The target is thymidylate synthase from Lentisphaerota, possibly a single domain of it.

Target sequence: MELKAKTVIARSPDQESAYLDGEIVMMNVENGNYYNFNEVGTRIWELIEKNPLTIEEIAEKIFEEFEVTREVSLEDTIKFSKKIYEWGLIKVQ

Starting nanobody, numbered sequentially along the chain: EVQLVESGGGVVQPGGSLRLSCVASRITVEYRTMAWYRQTPGNQRDWLATIGFFGSKDYADSVKGRFTVSRDNAKNTVYLQMNSLRPEDTALYYCRDNIRGYWGQGTLVTVSS

Structure prediction before any mutation:
């Protein structure tokens, strides 16, 4: 599936997460794989905790909160979202 | 405490290549936005390259096509591959953790015949 700036993403019901040493560890409950994504990945996960967001909304927050360019923020948020979608951690709305 | 240690600087002839390393401790470089800067005497630090948290890269126009930023997660290290070096690339090169704002101590690159 091709994800774009306007794509709305939300946490999958088929995942769990917990903090370990101040960072989020995510698990796909079907395959038991664990994922950790450092501060930026943790922040993205937190942003979609309660409400779905578009990828561009997420990328703008990352641009505002971390010292990256808008281009890197958007490109990496798209790539990250595609990967965690492939890993079953998020759903597209 | 977080430490970033740059290495790999030295003296090289114009047209030559160097690979700088930035070894991190007390932070993990995987999924972290990291950057390279350089500074000449009397000037502010100039941004050169950023590697984003998921691998996207951006470069200053002055180094685009000549420099490549990368990372090795197993070694907790960020690299700057510098090709086609010019005398104006002579500077003190810094690695930066763009998440927390930590700087390394710098490694000197001198490009001279």
């Amino acid at each position: 599936m091709e994800l774009k700036a306007k794509t709305v993403i939300a946490r999958s019901p088929d995942q769990e997460s917990a903090y370990l040493d101040g960072e989020i560890v995510m698990m796909n409950v079907e395959n038991g794989n664990y994922y950790n994504f450092n501060e930026v990945g943790t922040r993205i996960w937190e942003l979609i905790e309660k409400n779905p967001l578009t990828i561009e909304e997420i990328a703008e927050k990352i641009f505002e909160e971390f010292e990256v360019t808008r281009e890197v923020s958007l490109e990496d948020t798209i790539k990250f979202s595609k990967k965690i979608y492939e890993w079953g951690l998020i759903k597209v709305q | 405490e977080v430490q970033l240690v740059e290495s790999g600087g030295g003296v090289v002839q114009p047209g030559g290549s160097l690979r700088l390393s930035c070894v991190a401790s007390r932070i993990t470089v995987e999924y972290r936005t990291m950057a390279w800067y350089r500074q000449t005497p009397g000037n502010q630090r100039d941004w050169l390259a950023t590697i984003g948290f998921f691998g996207s890269k951006d470069y200053a126009d002055s180094v685009k096509g000549r420099f490549t930023v990368s990372r090795d997660n197993a070694k907790n290290t960020v690299y700057l591959q510098m090709n086609s070096l010019r005398p104006e690339d002579t500077a003190l090169y810094y690695c930066r953790d763009n998440i927390r704002g930590y700087w390394g101590q710098g490694t000197l690159v001198t490009v001279s015949s």

All structures and binding outcomes here come from computation, and none has been measured.

## Trial 1: S56 in CDR2

Changing the binder's S to K at position 56 is predicted to diminish binding sharply. In the template, the best design so far, S56 rests against target V72 and hydrogen bonds to D76 and K79. The variant has no reliable pose. A long, positive lysine probably crowds this site and may repel K79, so serine stays.

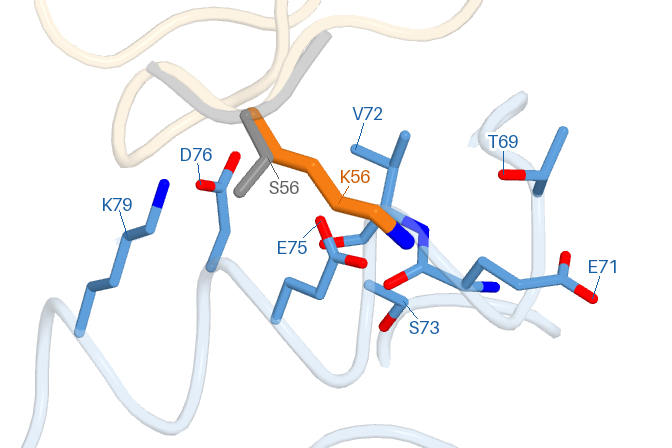
S to K at position 56, overlaid on the template's pose near target V72, D76 and K79, with the old side chain gray, the new one orange and target residues blue. These views use one predicted model apiece and draw its polar contacts as dashes; a bond that most other predictions lack is treated as absent in the text.

## Trial 2: F54 in CDR2

With F to H at position 54, predicted affinity decreases steeply. Binder F54 lies against target D76, K79, F80 and K83, and its backbone hydrogen bonds to D76. Histidine leaves the placement uncertain, perhaps because its polar ring is a poor partner for F80 and the lysines' hydrocarbon stems.

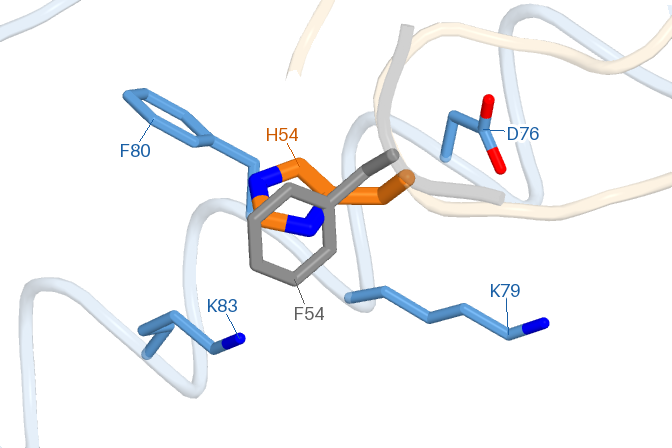
F to H at position 54, with target D76, K79, F80 and K83.

## Trial 3: F53 in CDR2

The edit F to A at position 53 brings a large decrease in predicted affinity. The binder's ring covers target V40, I44, D76 and F80, a mostly hydrophobic patch. Alanine gives no dependable pose, and its methyl group presumably leaves that space unfilled.

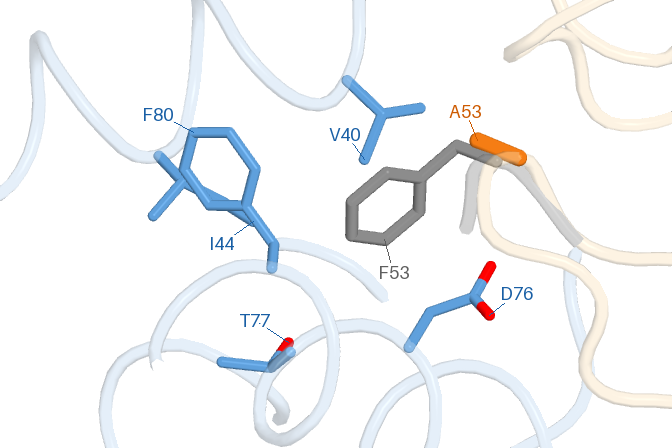
F to A at position 53, with target V40, I44, D76 and F80.

## Trial 4: S56 in CDR2

Predicted affinity decreases greatly with S to N at position 56. Asparagine could in principle replace serine's hydrogen bonds to target D76 and K79, yet no convincing complex emerges. Since lysine fares similarly, limited room is a likelier explanation than charge alone.

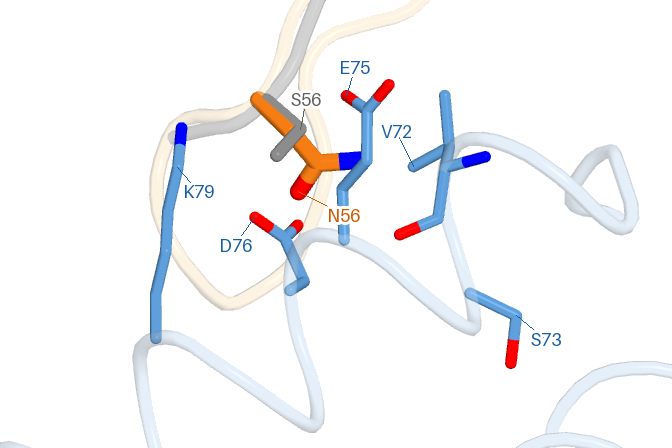
S to N at position 56, overlaid on the template's pose near target V72, D76 and K79.

## Trial 5: Y31 in CDR1

Swapping Y to N at position 31 is predicted to diminish binding severely. Binder Y31 leans on target F37, pairing aromatic surfaces. The small, polar asparagine cannot offer the same surface, which may contribute to the variant's uncertain pose.

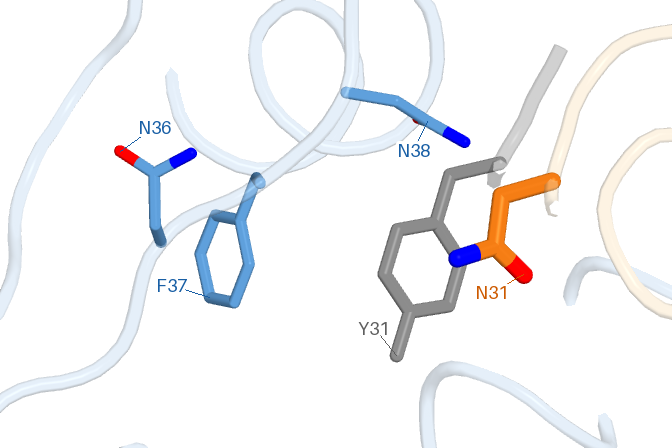
Y to N at position 31, with target N36, F37 and N38.

## Trial 6: F54 in CDR2

For F to R at position 54, predicted affinity decreases by a wide margin. No trustworthy pose replaces phenylalanine's packing around target F80. Arginine would bring positive charge beside target K79 and K83, a likely cost even with the acidic D76 nearby.

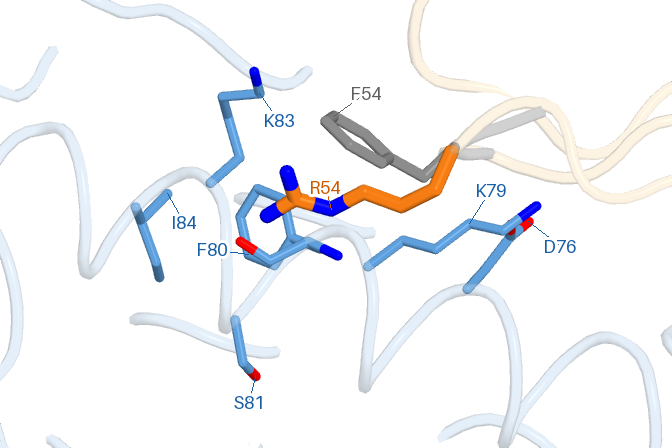
F to R at position 54, overlaid on the template's pose near target D76, K79, F80 and K83.

## Trial 7: F54 in CDR2

The edit F to M at position 54 is predicted to boost binding. Methionine keeps the packing against target D76, K79, F80 and K83, along with the backbone hydrogen bond to D76. Unchanged partners do not explain the gain, though a flexible nonpolar chain may fit better than a rigid ring. Alongside histidine and arginine, this suggests that hydrophobicity matters more here than aromaticity. M54 joins the template.

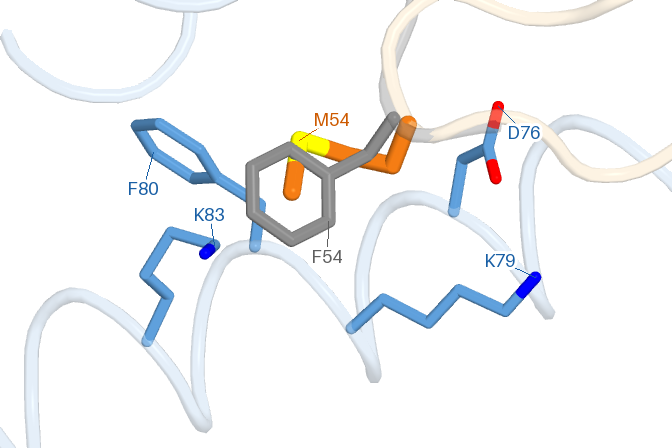
F to M at position 54, with target D76, K79, F80 and K83.

## Trial 8: Y31 in CDR1

Predicted affinity decreases markedly after Y to L at position 31. Tyrosine's contact with target F37 gives way to an unsettled pose. Leucine is nonpolar but branched, so hydrophobicity alone seems insufficient at this site. The template keeps Y31.

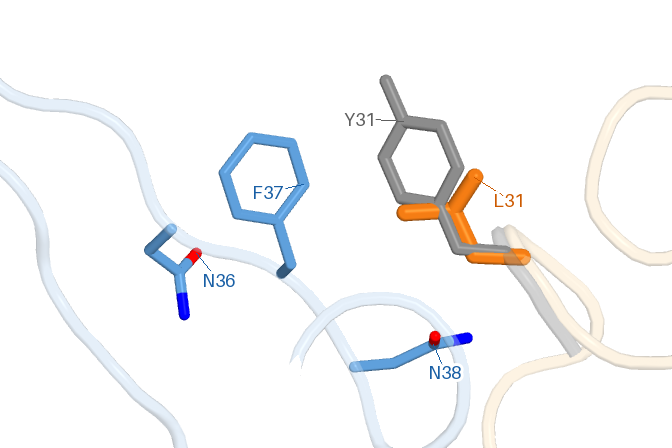
Y to L at position 31, with target N36, F37 and N38.

## Trial 9: R100 in CDR3

Changing R to T at position 100 is predicted to diminish binding. Binder R100, salt-bridged to target E39 in the starting design, only grazes it in the current template, and threonine makes no stable contact. Binder R32 also loses its hydrogen bond to target N38, and binder D58 its packing against target T69. The cost may reflect these shifts or the loss of positive charge near E39.

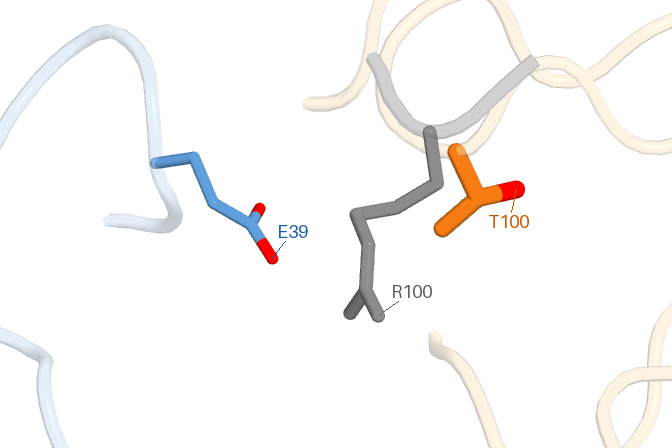
R to T at position 100, with target E39.

## Trial 10: K57 in CDR2

With K to R at position 57, predicted affinity is essentially unchanged. Both side chains are positive and merely brush target V72, so the exchange seems to matter little at this peripheral site. The template retains lysine.

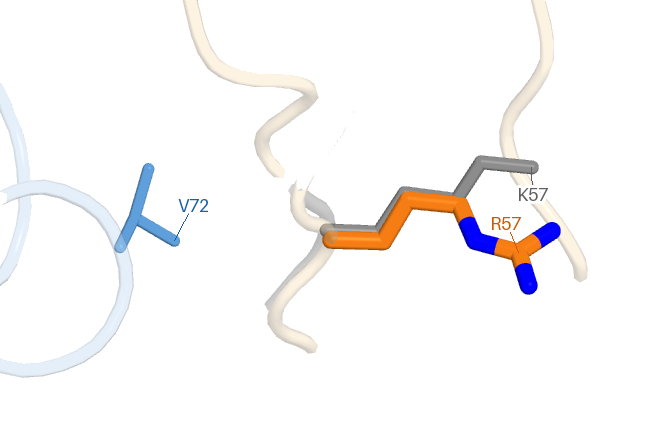
K to R at position 57, with target V72.

## Trial 11: Y31 in CDR1

The edit Y to W at position 31 is predicted to diminish binding greatly. Tryptophan is aromatic, like the tyrosine that meets target F37, but yields no reliable pose. Its larger ring system may not fit, suggesting that shape matters as well as chemical class.

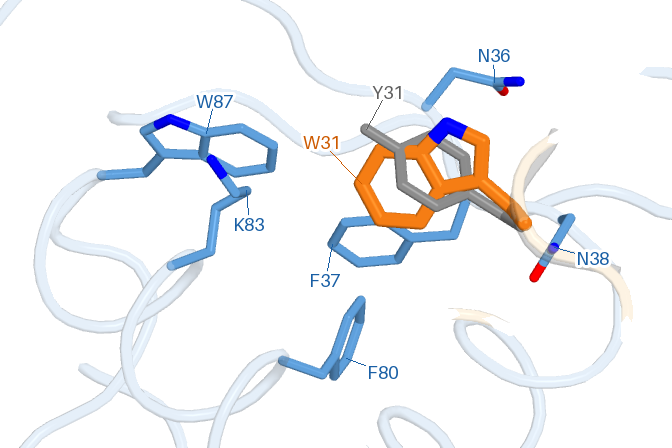
Y to W at position 31, with target residues including F37, F80, K83 and W87.

## Trial 12: I99 in CDR3

Predicted affinity increases with I to T at position 99. Both residues sit against target E39 and F66, but the smaller, more polar threonine may be a better neighbour for the glutamate. Binder R100 now packs against E39 too. Binder R32 loses its hydrogen bond to target N38, as in trial 9, so that loss need not be decisive. T99 is carried forward.

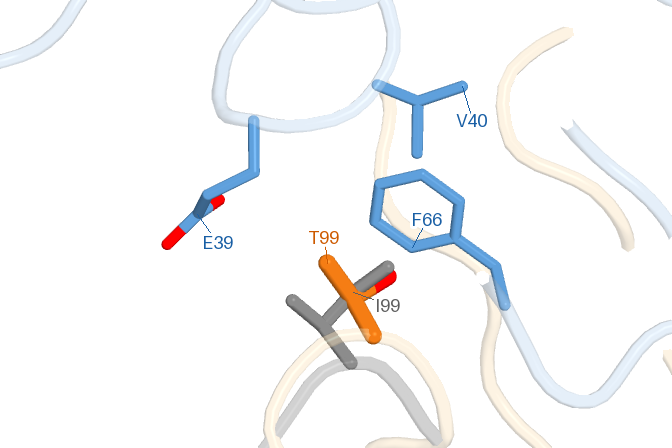
I to T at position 99, with target E39, V40 and F66.

## Trial 13: Y31 in CDR1

Going from Y to G at position 31 decreases predicted affinity. Packing against target F37 disappears, and the glycine backbone hydrogen bonds to target N38 while binder E30 loses its own backbone bond there. Glycine does less harm than asparagine, leucine or tryptophan did on earlier templates. An ill-fitting side chain may therefore cost more than none, though tyrosine remains preferred.

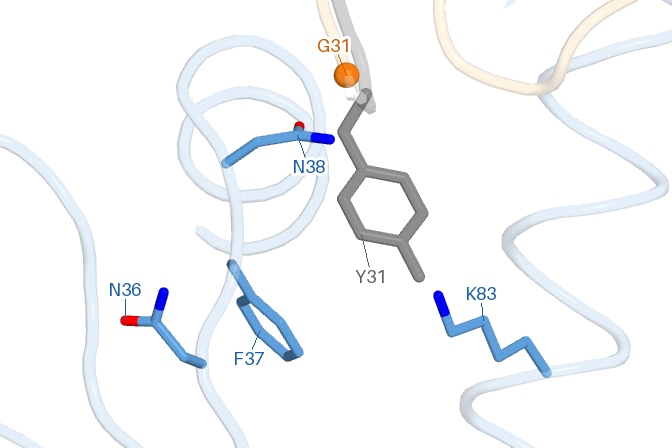
Y to G at position 31, with target N36, F37, N38 and K83.

## Trial 14: S56 in CDR2

The edit S to A at position 56 is predicted to diminish binding. In this template, serine hydrogen bonds to target E75, D76 and K79. Alanine packs against V72 and E75 and keeps the backbone bond to D76, but lacks the hydroxyl's bonds. Its milder penalty than lysine or asparagine suggests that small size preserves the pose and the hydroxyl adds to binding.

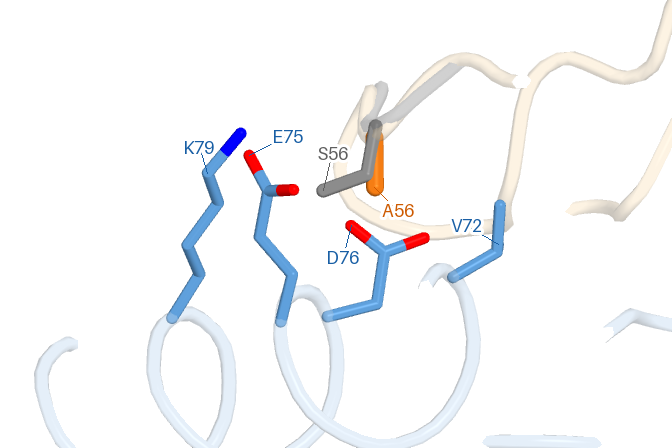
S to A at position 56, with target V72, E75, D76 and K79.

## Trial 15: F53 in CDR2

Predicted affinity decreases drastically for F to R at position 53. Phenylalanine's packing on target V40, I44 and F80 is replaced by an uncertain pose. Burying a charge there is probably costly, and together with alanine this points to a need for nonpolar bulk.

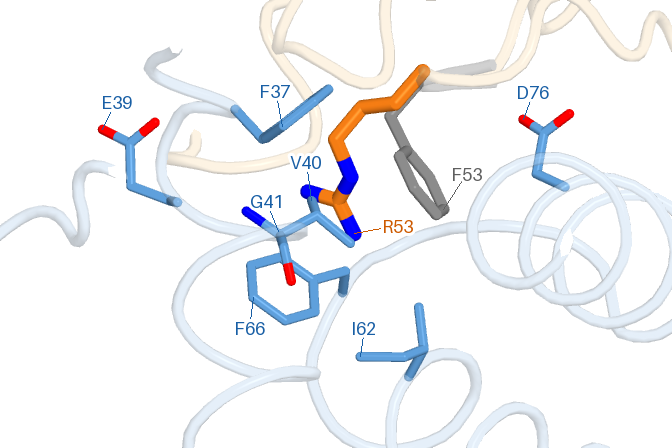
F to R at position 53, overlaid on the template's pose near target F37, V40, I62, F66 and D76.

## Trial 16: T33 in CDR1

Changing T to I at position 33 is predicted to boost binding. Threonine touches only target V68, whereas isoleucine also reaches V40 and F66. It keeps the branched shape while adding nonpolar surface, which plausibly suits these hydrophobic neighbours. Binder N98 also gains a hydrogen bond between its backbone and that of target E67. I33 enters the template.

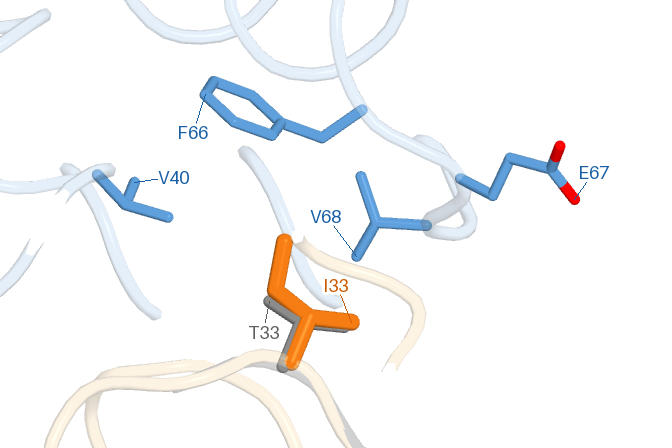
T to I at position 33, with target V40, F66, E67 and V68.

## Trial 17: G52 in CDR2

With G to N at position 52, predicted affinity decreases sharply. Binder G52 makes only glancing contact with target V72 and D76, and asparagine gives no credible pose. Such light contacts explain little, but glycine may supply clearance or a backbone shape that the loop needs, and it stays.

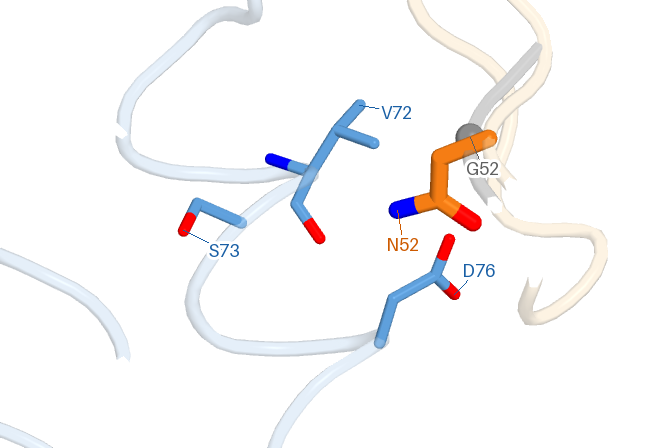
G to N at position 52, overlaid on the template's pose near target V72, S73 and D76.

## The resulting design

The best design combines F to M at position 54, I to T at position 99 and T to I at position 33. Its interface is confidently modelled, and its predicted affinity is far above that of the start.

Final sequence: EVQLVESGGGVVQPGGSLRLSCVASRITVEYRIMAWYRQTPGNQRDWLATIGFMGSKDYADSVKGRFTVSRDNAKNTVYLQMNSLRPEDTALYYCRDNTRGYWGQGTLVTVSS

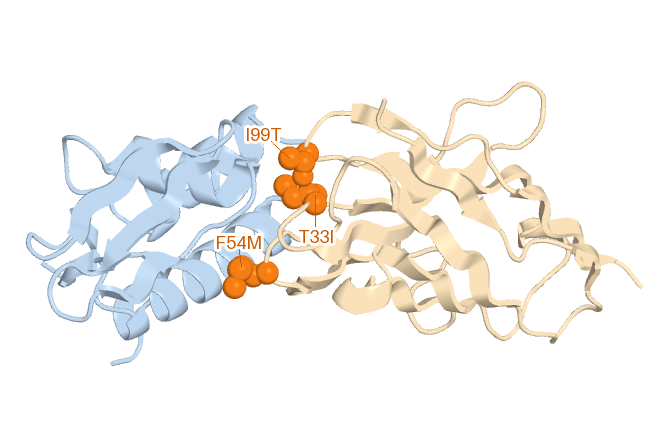
The final complex, with the target pale blue, the binder pale orange and side chains that differ from the start as orange spheres.

## What this target wants

The predictions favor a closely fitted hydrophobic centre. Binder F53 supplies a large nonpolar ring for target V40, I44 and F80, and M54 lays a flexible nonpolar chain along target K79, F80 and K83. Binder I33 covers target V40, F66 and V68, while tyrosine is the best residue tried at binder position 31, against target F37.

Around this centre, they favor compact polar residues: binder S56 for target E75, D76 and K79, and binder T99 beside target E39 and F66. The backbone of binder residues 53 to 56 hydrogen bonds to target D76, and glycine appears important just before it at position 52. Binder R100 and R32 form salt bridges with target E39, and binder R96 with target E67, although only R100 among these is tested.

The predictions argue against enlarging binder positions 52 or 56, stripping the ring from 53, putting positive charge at 53, 54 or 56, and placing a polar ring at 54. They also discourage replacing Y31 simply because another residue is hydrophobic or aromatic.